Student: The site on this target, an N-acetylmuramoyl-L-alanine amidase from Bacteroidota, features a tryptophan on a helix. The target sequence is: MNITSVASPNFTQGRRTYRPEAIVIHIMDGTLKGTDGWFISPLSQVSSHYGVGKNGEVHQYVEETDTAWHAGRIHDPTWPLIKKTTDGMFINPNYYTIGVEHEGNESSEWTDAMYATSAELIRGLCQRWSIPADRLHIIGHHEIYSLKNCPGLKVDMDKLIALVNGSTQVVNGQISKTEKFGKVTTLTRLNLRAGPGKVYKITNMVNAGIQLAYDGFTMQGETVNGNGKWYYTEEGNWFWSGGVK

The starting binder, a nanobody numbered sequentially, is: EVQLVESGGGLVQAGDSLRLSCTASGRTSSAYFTAWFRQAPGKEREFVSVILRVVSFTDYADSVRGRFSISADSAKNTVYLQMNSLKPEDTAVYYCAVVARGPGGHPSKESSYGHWGQGTQVTVSS

Predicted starting complex, target first:
């Protein structure tokens, strides 16, 4: 994953006694480049750790070990894991969360590239900080600050989390499929799988030189050697196109 | 108090170029975003381009990227929009805007700007 550094001056060094424990999903209400400008402006007094563009670009504004200014305001929070002091006062979520911004506005659909790239980024964050990849720890900004509709209704949070948890790019059945009957021949011993990626269970194994019929393909399967094309059969078997001719 | 005056609009043919100017009277800061917006008849006002002079930052709406160029002359307190390869779809009133006091907002949103010019008409005939 290529990450472009766009260092923001709008951050607090360190995280006091806290570490990242959750990820907050935001919408930019603008372009990726406009957000770069907004976060590098010393007058804005806001930032996030990362921004994800509609073409799968990733910009980093603040180091993960530092506090970005993305979720410090709290209003009627619904997030069950929000921290409080012993006196019942909310602890600023900025100290223990990572902010990820996404290009667009609340009426924009997320692109497939945004879902795939955001999921890859979040997977790395969850692994580095031992953050559980679930809806308790990957939340929308509105769950901290209910006066904003952020990230908005166009984001499919279940899809995003499924992608983080080892679905390659999209939940099976939500990927773009092209129906086309054809036949291919295996180049090597080839695994058939329950879905379009190596994360899916192997359902069968086929020796080299065997002809396989297929009922369609997706271009949105796991990318192997730069190739994300996977064939499928109506029996629910999938195989990588780079292993056939 | 800041006043913005746009100039350079007019009637041109498709494929022509125009240069819009936005001159500020009063004090502005190079740390404030200055932007161009436009409004076609019957449409909402939309973002065109923005400059942040203090860090030499510029950005453009996708519809104009590669055809329009924003620049500034700080000595003249003026921001320019060079519009090349004009299309009939570029027909609109063009507005200059600058952040007023306070933090503003995302530079592509019109709500981020507190000072606005009166606008200059650009008409592109086919």
């Amino acid at each position: 994953m290529n990450i472009t550094s766009v260092a923001s001056p709008n951050f607090t060094q360190g995280r006091r006694t806290y570490r990242p424990e959750a990820i907050v999903i935001h919408i930019m209400d603008g372009t990726l480049k406009g957000t770069d400008g907004w976060f590098i402006s010393p007058l804005s007094q806001v930032s996030s750790h990362y921004g994800v563009g509609k073409n799968g670009e990733v910009h980093q504004y603040v180091e993960e070990t530092d506090t970005a200014w993305h979720a410090g305001r709290i209003h009627d929070p619904t997030w069950p894991l929000i921290k409080k002091t012993t006196d019942g006062m909310f602890i600023n979520p900025n100290y223990y969360t990572i902010g990820v911004e996404h290009e667009g506005n609340e009426s924009s659909e997320w692109t497939d590239a945004m879902y795939a790239t955001s999921a890859e980024l979040i997977r790395g964050l969850c692994q580095r900080w031992s953050i559980p990849a679930d809806r308790l720890h990957i939340i929308g900004h509105h769950e901290i600050y209910s006066l904003k509709n952020c990230p908005g209704l166009k984001v499919d949070m279940d899809k995003l989390i499924a992608l983080v948890n080892g679905s390659t790019q999209v939940v099976n059945g939500q990927i773009s499929k092209t129906e086309k009957f054809g036949k291919v021949t295996t180049l090597t011993r080839l695994n058939l799988r329950a879905g379009p990626g190596k994360v899916y269970k192997i359902t069968n194994m086929v020796n080299a030189g065997i002809q396989l019929a297929y009922d369609g393909f997706t271009m949105q399967g796991e990318t192997v050697n730069g190739n994300g094309k996977w064939y499928y059969t109506e029996e629910g078997n999938w195989f990588w196109s780079g292993g056939v001719k | 108090e800041v006043q913005l005056v746009e100039s350079g609009g007019g009637l041109v043919q498709a494929g022509d170029s125009l240069r819009l100017s936005c001159t500020a009277s009063g004090r502005t800061s190079s740390a404030y975003f200055t932007a161009w917006f436009r409004q076609a008849p019957g449409k909402e006002r939309e973002f065109v381009s923005v400059i942040l002079r203090v860090v030499s930052f510029t950005d453009y709406a996708d519809s104009v990227r590669g055809r329009f160029s924003i620049s500034a002359d700080s000595a003249k307190n003026t921001v320019y929009l060079q519009m090349n390869s004009l299309k009939p779809e570029d027909t609109a009133v063009y507005y200059c805007a600058v952040v007023a006091r306070g933090p503003g907002g995302h530079p592509s949103k019109e709500s981020s700007y507190g000072h606005w010019g009166q606008g200059t008409q650009v008409t592109v005939s086919s």

Where do they meet?

Tutor: All structures and outcomes here are computed, not measured. The binder's Phe33 and Pro107 lie against that tryptophan, the target's Trp38. CDR2 covers the target's Lys33, Gly37 and Ile40, while the binder's His106 hydrogen-bonds to the target's Thr31 and Thr35.

Student: Does Ala31His + Phe33Ile reduce the binder's affinity?

Tutor: Yes, predicted affinity decreases. In CDR1, Ala31 touches the target's Leu43, and Phe33 covers its Gly37, Trp38 and Ser41. The candidate has no reliable pose. Isoleucine may cover that patch less well than a flat ring, but either mutation could be responsible.

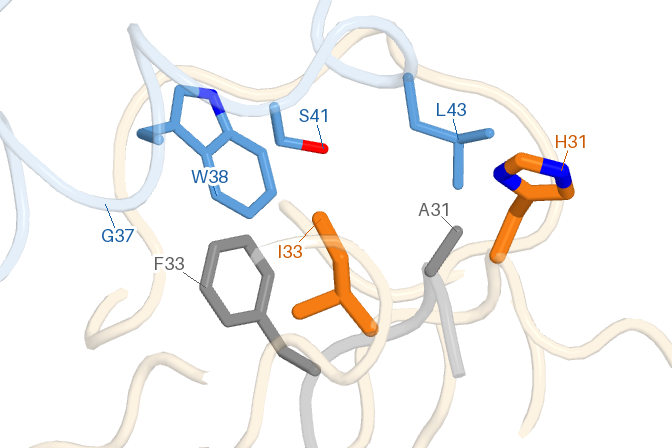
Phe33Ile and Ala31His near the target's Gly37, Trp38, Ser41 and Leu43, with old side chains gray, new ones orange and target residues blue. Each close-up shows one of several predicted models, with close polar atoms joined by dashes; only those that persist from model to model count as bonds in the text.

Student: What is the impact of Ala100Ser + Lys109Arg?

Tutor: Predicted binding strength increases, and both CDR3 mutations carry forward. Position 100 has no stable contact either way. Lys109 forms a salt bridge with the target's Asp29, whereas Arg109 lies against that residue and hydrogen-bonds to its backbone. Arginine's broad array of donors may suit this loop, though its effect isn't isolated.

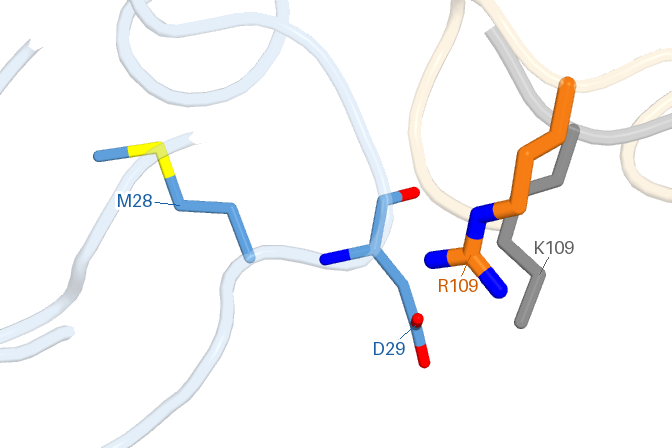
Lys109Arg beside the target's Met28 and Asp29.

Student: How does Ala31Leu + Asp59Ser affect the favourability of binding?

Tutor: It goes down sharply in the prediction, with no dependable pose. Besides altering the contact with the target's Leu43, this replaces CDR2's Asp59, which rests against the target's Lys33 and hydrogen-bonds to its Gly34 backbone. A shorter, neutral serine may serve poorly beside that lysine.

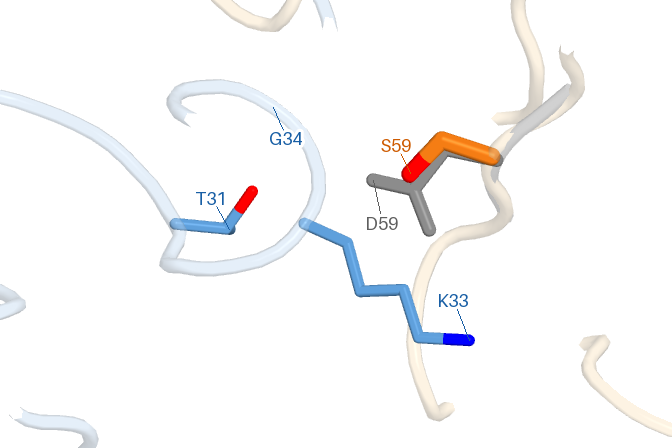
Asp59Ser laid onto the earlier pose, near the target's Thr31, Lys33 and Gly34.

Student: Does Pro103Gly + Gly105Pro improve binding?

Tutor: No, predicted binding is far worse, and the pose is uncertain. In CDR3, Pro103 contacts the target's Trp38, Leu43 and Ser44, while Gly105 grazes Trp38. Exchanging them removes a packing ring and moves the loop's stiff point, which probably changes its shape.

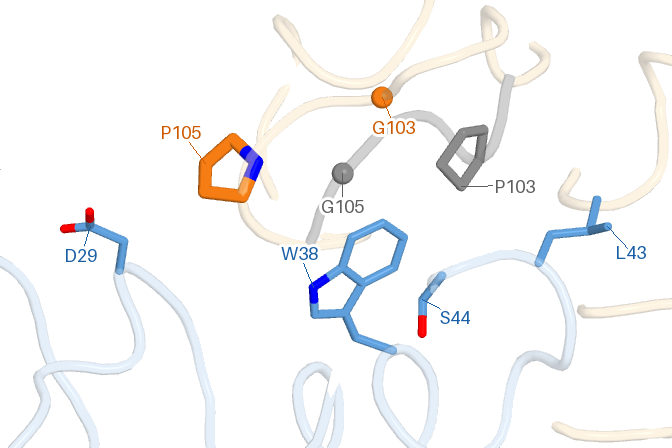
Pro103Gly and Gly105Pro laid onto the earlier pose, with the target's Asp29, Trp38, Leu43 and Ser44.

Student: Would Val55Leu + Arg101Pro bind better or worse than the running best?

Tutor: Better, by prediction, so both are kept. Position 55 touches the target's Ile40 either way. Arg101 has no lasting contact, but Pro101 nestles against the target's Trp38, Ser41, Leu43 and Ser44. Its compact ring plausibly fits this surface and steadies CDR3, although Leu55 may contribute.

Elsewhere, the binder's Val99 reaches Trp38, and its Thr58 backbone and Asp59 gain hydrogen bonds to the target's Lys33 and Thr31, respectively. CDR1 loses its packing against Leu43 and Ser41.

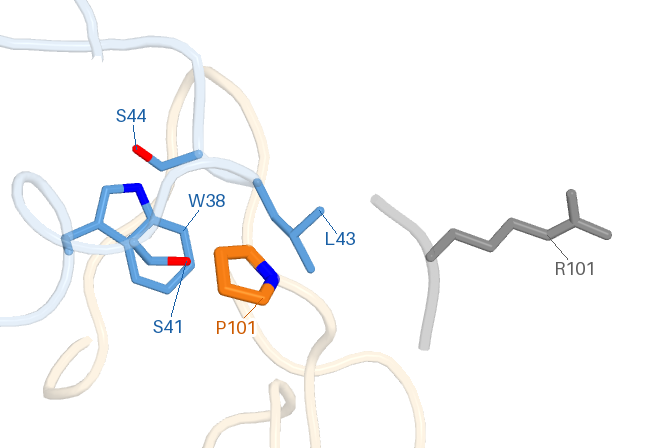
Arg101Pro, with the old binder laid onto the new pose, beside the target's Trp38, Ser41, Leu43 and Ser44.

Student: Does Thr34Met + Gly105Tyr reduce affinity?

Tutor: Yes, predicted affinity drops steeply, and no pose is trustworthy. The binder's Thr34 has no regular contact, but the Gly105 backbone now hydrogen-bonds to the target's Trp38. Glycine permits tight turns that a bulky tyrosine may disrupt.

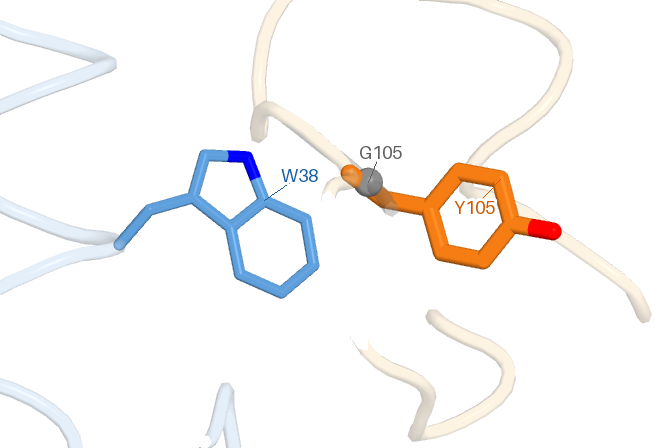
Gly105Tyr beside the target's Trp38.

Student: What does Tyr32Asp + Val54Ala + Glu110Arg do to binding strength?

Tutor: Predicted strength increases, and all three join the running best. These positions, one in each CDR, make no persistent target contact before or after, so contacts don't explain the gain.

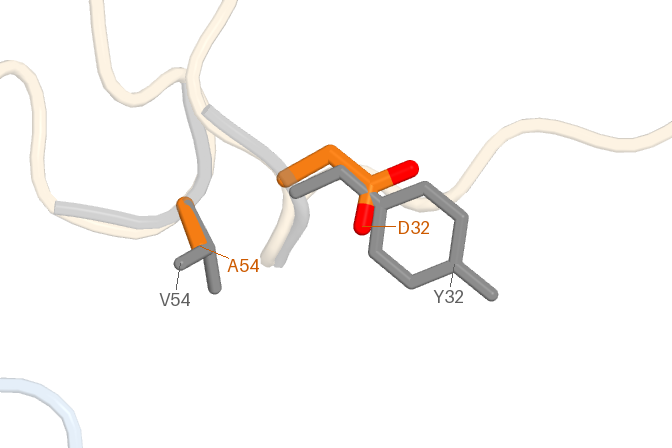
Tyr32Asp and Val54Ala, with no target residue close enough to draw.

Student: How is favourability affected by Ala31Ser + Gly105Tyr?

Tutor: Computed favourability goes down greatly, without a reliable pose. Ala31 only brushes the target's Leu43, whereas Gly105 bonds to its Trp38. Tyr105 has now fared badly with different partners, which casts suspicion on it.

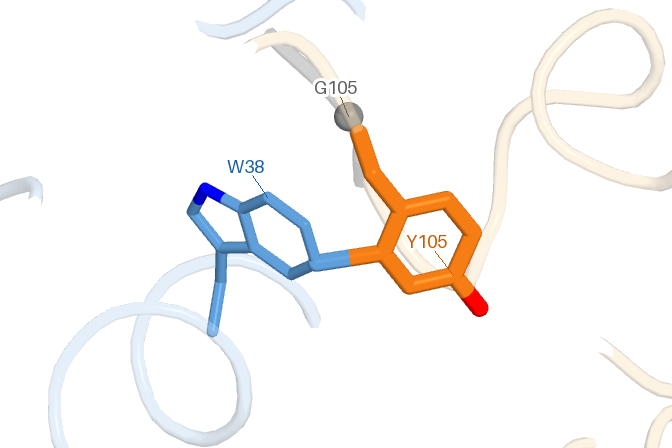
Gly105Tyr next to the target's Trp38.

Student: Does Thr34Met + Arg53Gln improve binding?

Tutor: No, modelled binding is much worse. Neither position, in CDR1 and CDR2 respectively, holds a target contact before or after. Yet the binder's Pro101 loses the target's Trp38, Ser41 and Leu43, while Phe33 regains Ser41. These residues may support the loops indirectly.

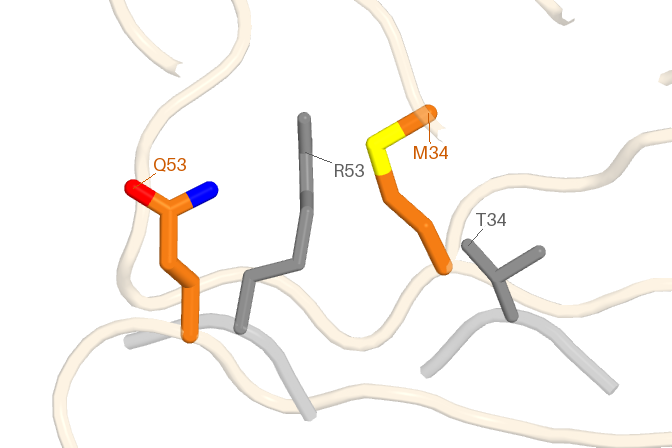
Thr34Met and Arg53Gln, with no target residue near enough to show.

Student: Would Phe33Val + Pro101Leu bind better or worse?

Tutor: Far worse in the prediction, with no settled pose. Both original binder rings press on the target's Trp38, with Phe33 also covering Gly37. Valine and leucine are hydrophobic too, so shape probably matters beyond greasiness.

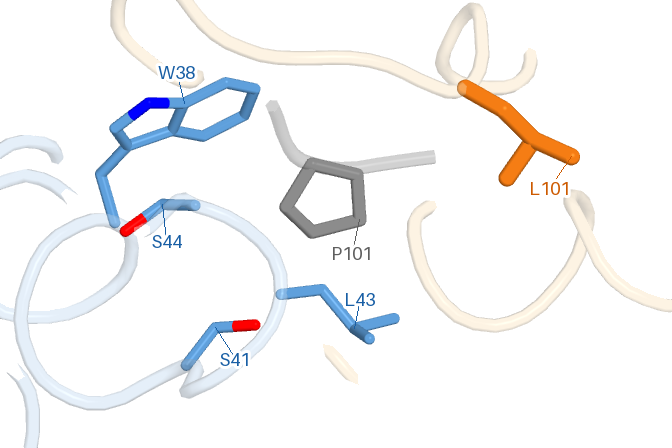
Pro101Leu laid onto the earlier pose, near the target's Trp38, Ser41, Leu43 and Ser44.

Student: Does Ser100Asn + Pro107Lys reduce affinity?

Tutor: Yes, expected affinity falls a long way, and the pose is unresolved. Ser100 skims the target's Trp38, while Pro107 sits against its Gly34 and Trp38. A long, charged lysine seems a poor substitute in that close fit.

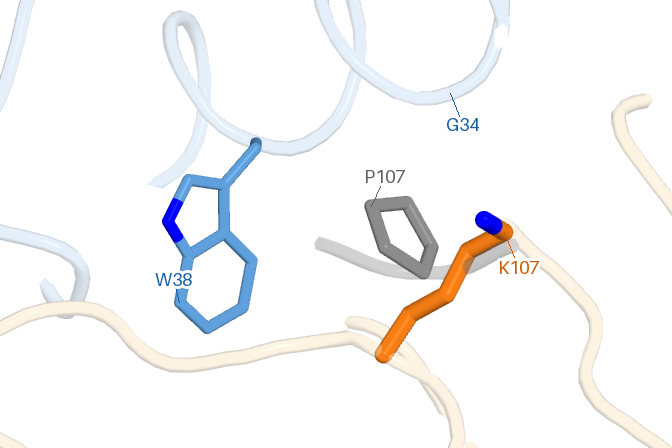
Pro107Lys beside the target's Gly34 and Trp38.

Student: What is the impact of Phe33Lys + Pro107Ser + Ser108Arg?

Tutor: Predicted strength decreases greatly, leaving no credible pose. Two rings flanking the target's Trp38 become polar residues, and Ser108, which hydrogen-bonds to the target's Thr31 backbone, becomes much larger. Any of these could hurt.

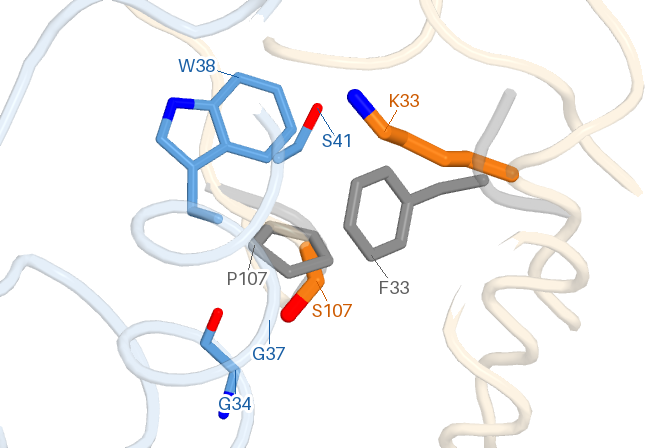
Phe33Lys and Pro107Ser laid onto the earlier pose, with the target's Gly34, Gly37, Trp38 and Ser41.

Student: How does Phe33Leu + Leu55Ile affect favourability?

Tutor: It goes down markedly in the model. Ile55 still touches the target's Ile40, and Leu33 keeps Trp38 but loses Gly37. The binder's Pro101 loses Trp38, Ser41 and Leu43, and new contacts elsewhere don't appear to compensate. Glycine leaves the helix surface open, so a broad ring may cover it better.

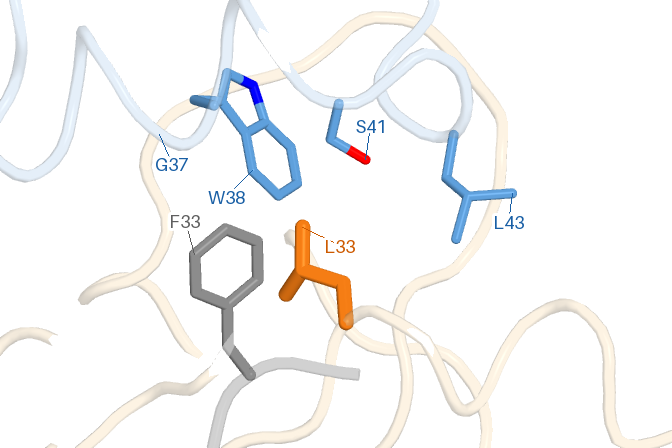
Phe33Leu near the target's Gly37, Trp38, Ser41 and Leu43.

Student: Does Phe57Trp + Pro101Glu + Arg109Pro improve binding?

Tutor: No, predicted binding is far poorer, with the pose in doubt. CDR2's Phe57, lying on the target's Lys33 and Gly37, grows larger. Position 101 gains a charge where it faced Trp38 and Leu43. Proline also lacks the donors with which Arg109 now bonds to the target's Met28 and Asp29 backbone. These effects can't be separated.

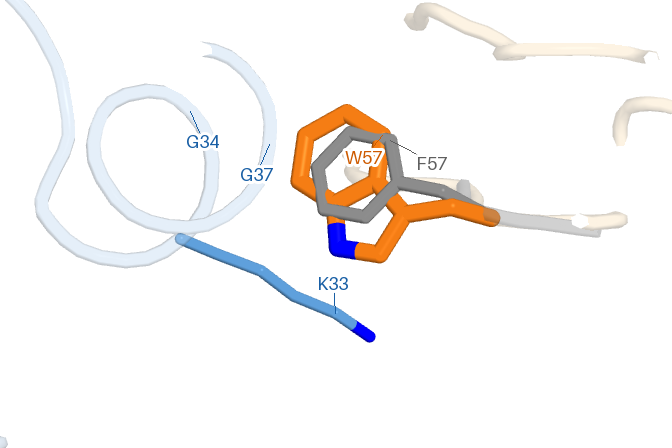
Phe57Trp laid onto the earlier pose, beside the target's Lys33, Gly34 and Gly37.

Student: Would Leu55Val + Pro101Leu bind better or worse?

Tutor: Much worse, as computed. Val55 still meets the target's Ile40, but Leu101 keeps none of proline's contacts. The binder's Val99 and Gly102 lose Trp38, and Ser108 loses its bond to the target's Thr31. Although Ala31 and His106 gain contacts, this suggests that proline helps organise CDR3.

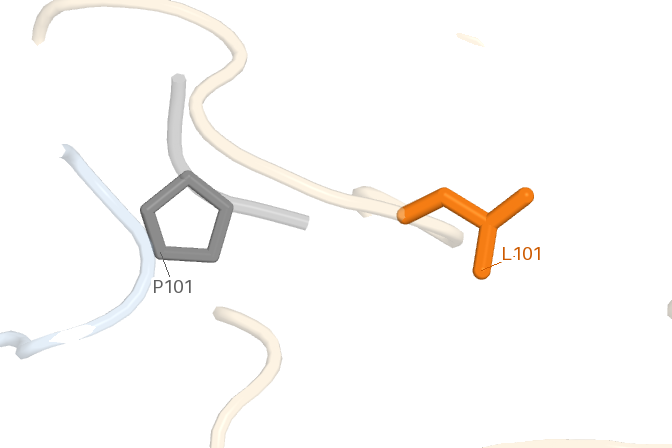
Pro101Leu, with the old binder laid onto the new pose and no target residue close enough to draw.

Student: Does Gly102Arg + Pro107Ala reduce affinity?

Tutor: Yes, predicted affinity decreases sharply. Arg102 loses glycine's backbone hydrogen bond to the target's Trp38, and Ala107 keeps Trp38 but loses Gly34. The binder's Pro101 slips off Trp38 and Ser41, and Phe33 trades Gly37 for Ser41. The loop's fit probably depends on its glycines and prolines.

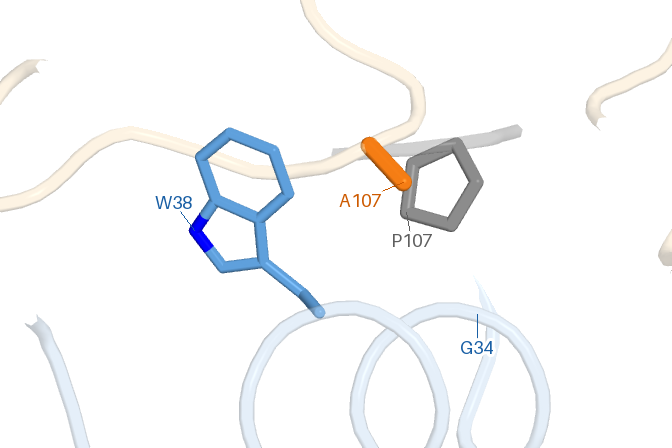
Pro107Ala beside the target's Gly34 and Trp38.

Student: Which design is best overall?

Tutor: The one carrying Tyr32Asp + Val54Ala + Val55Leu + Ala100Ser + Arg101Pro + Lys109Arg + Glu110Arg. It has a confidently modelled interface and is predicted to bind far better than the start. Its sequence is: EVQLVESGGGLVQAGDSLRLSCTASGRTSSADFTAWFRQAPGKEREFVSVILRALSFTDYADSVRGRFSISADSAKNTVYLQMNSLKPEDTAVYYCAVVSPGPGGHPSRRSSYGHWGQGTQVTVSS

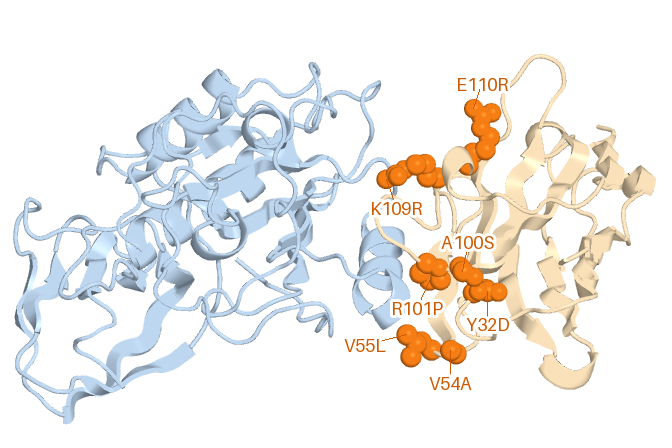
The whole final complex, with the target pale blue, the binder pale orange and side chains that differ from the start as orange spheres.

Student: What does this target want from a binder?

Tutor: The predictions favor surrounding the target's Trp38 with an aromatic Phe33, a small hydrophobic Val99, compact prolines at 101 and 107, and glycines at 102 and 105 whose backbones hydrogen-bond to it. Leu55 and Phe57 supply hydrophobic cover along the same helix.

Polar binder residues hold the neighbouring stretch, from the target's Met28 to Thr35, through hydrogen bonds from Thr58, Asp59, His106, Ser108 and Arg109. The framework's Asp62 adds a salt bridge to the target's Lys54.

The predictions argue against replacing Phe33's ring, enlarging those glycines or removing CDR3's prolines, and positions away from the target aren't automatically safe to change. Because the mutations come in groups, each preference for a single position remains an inference.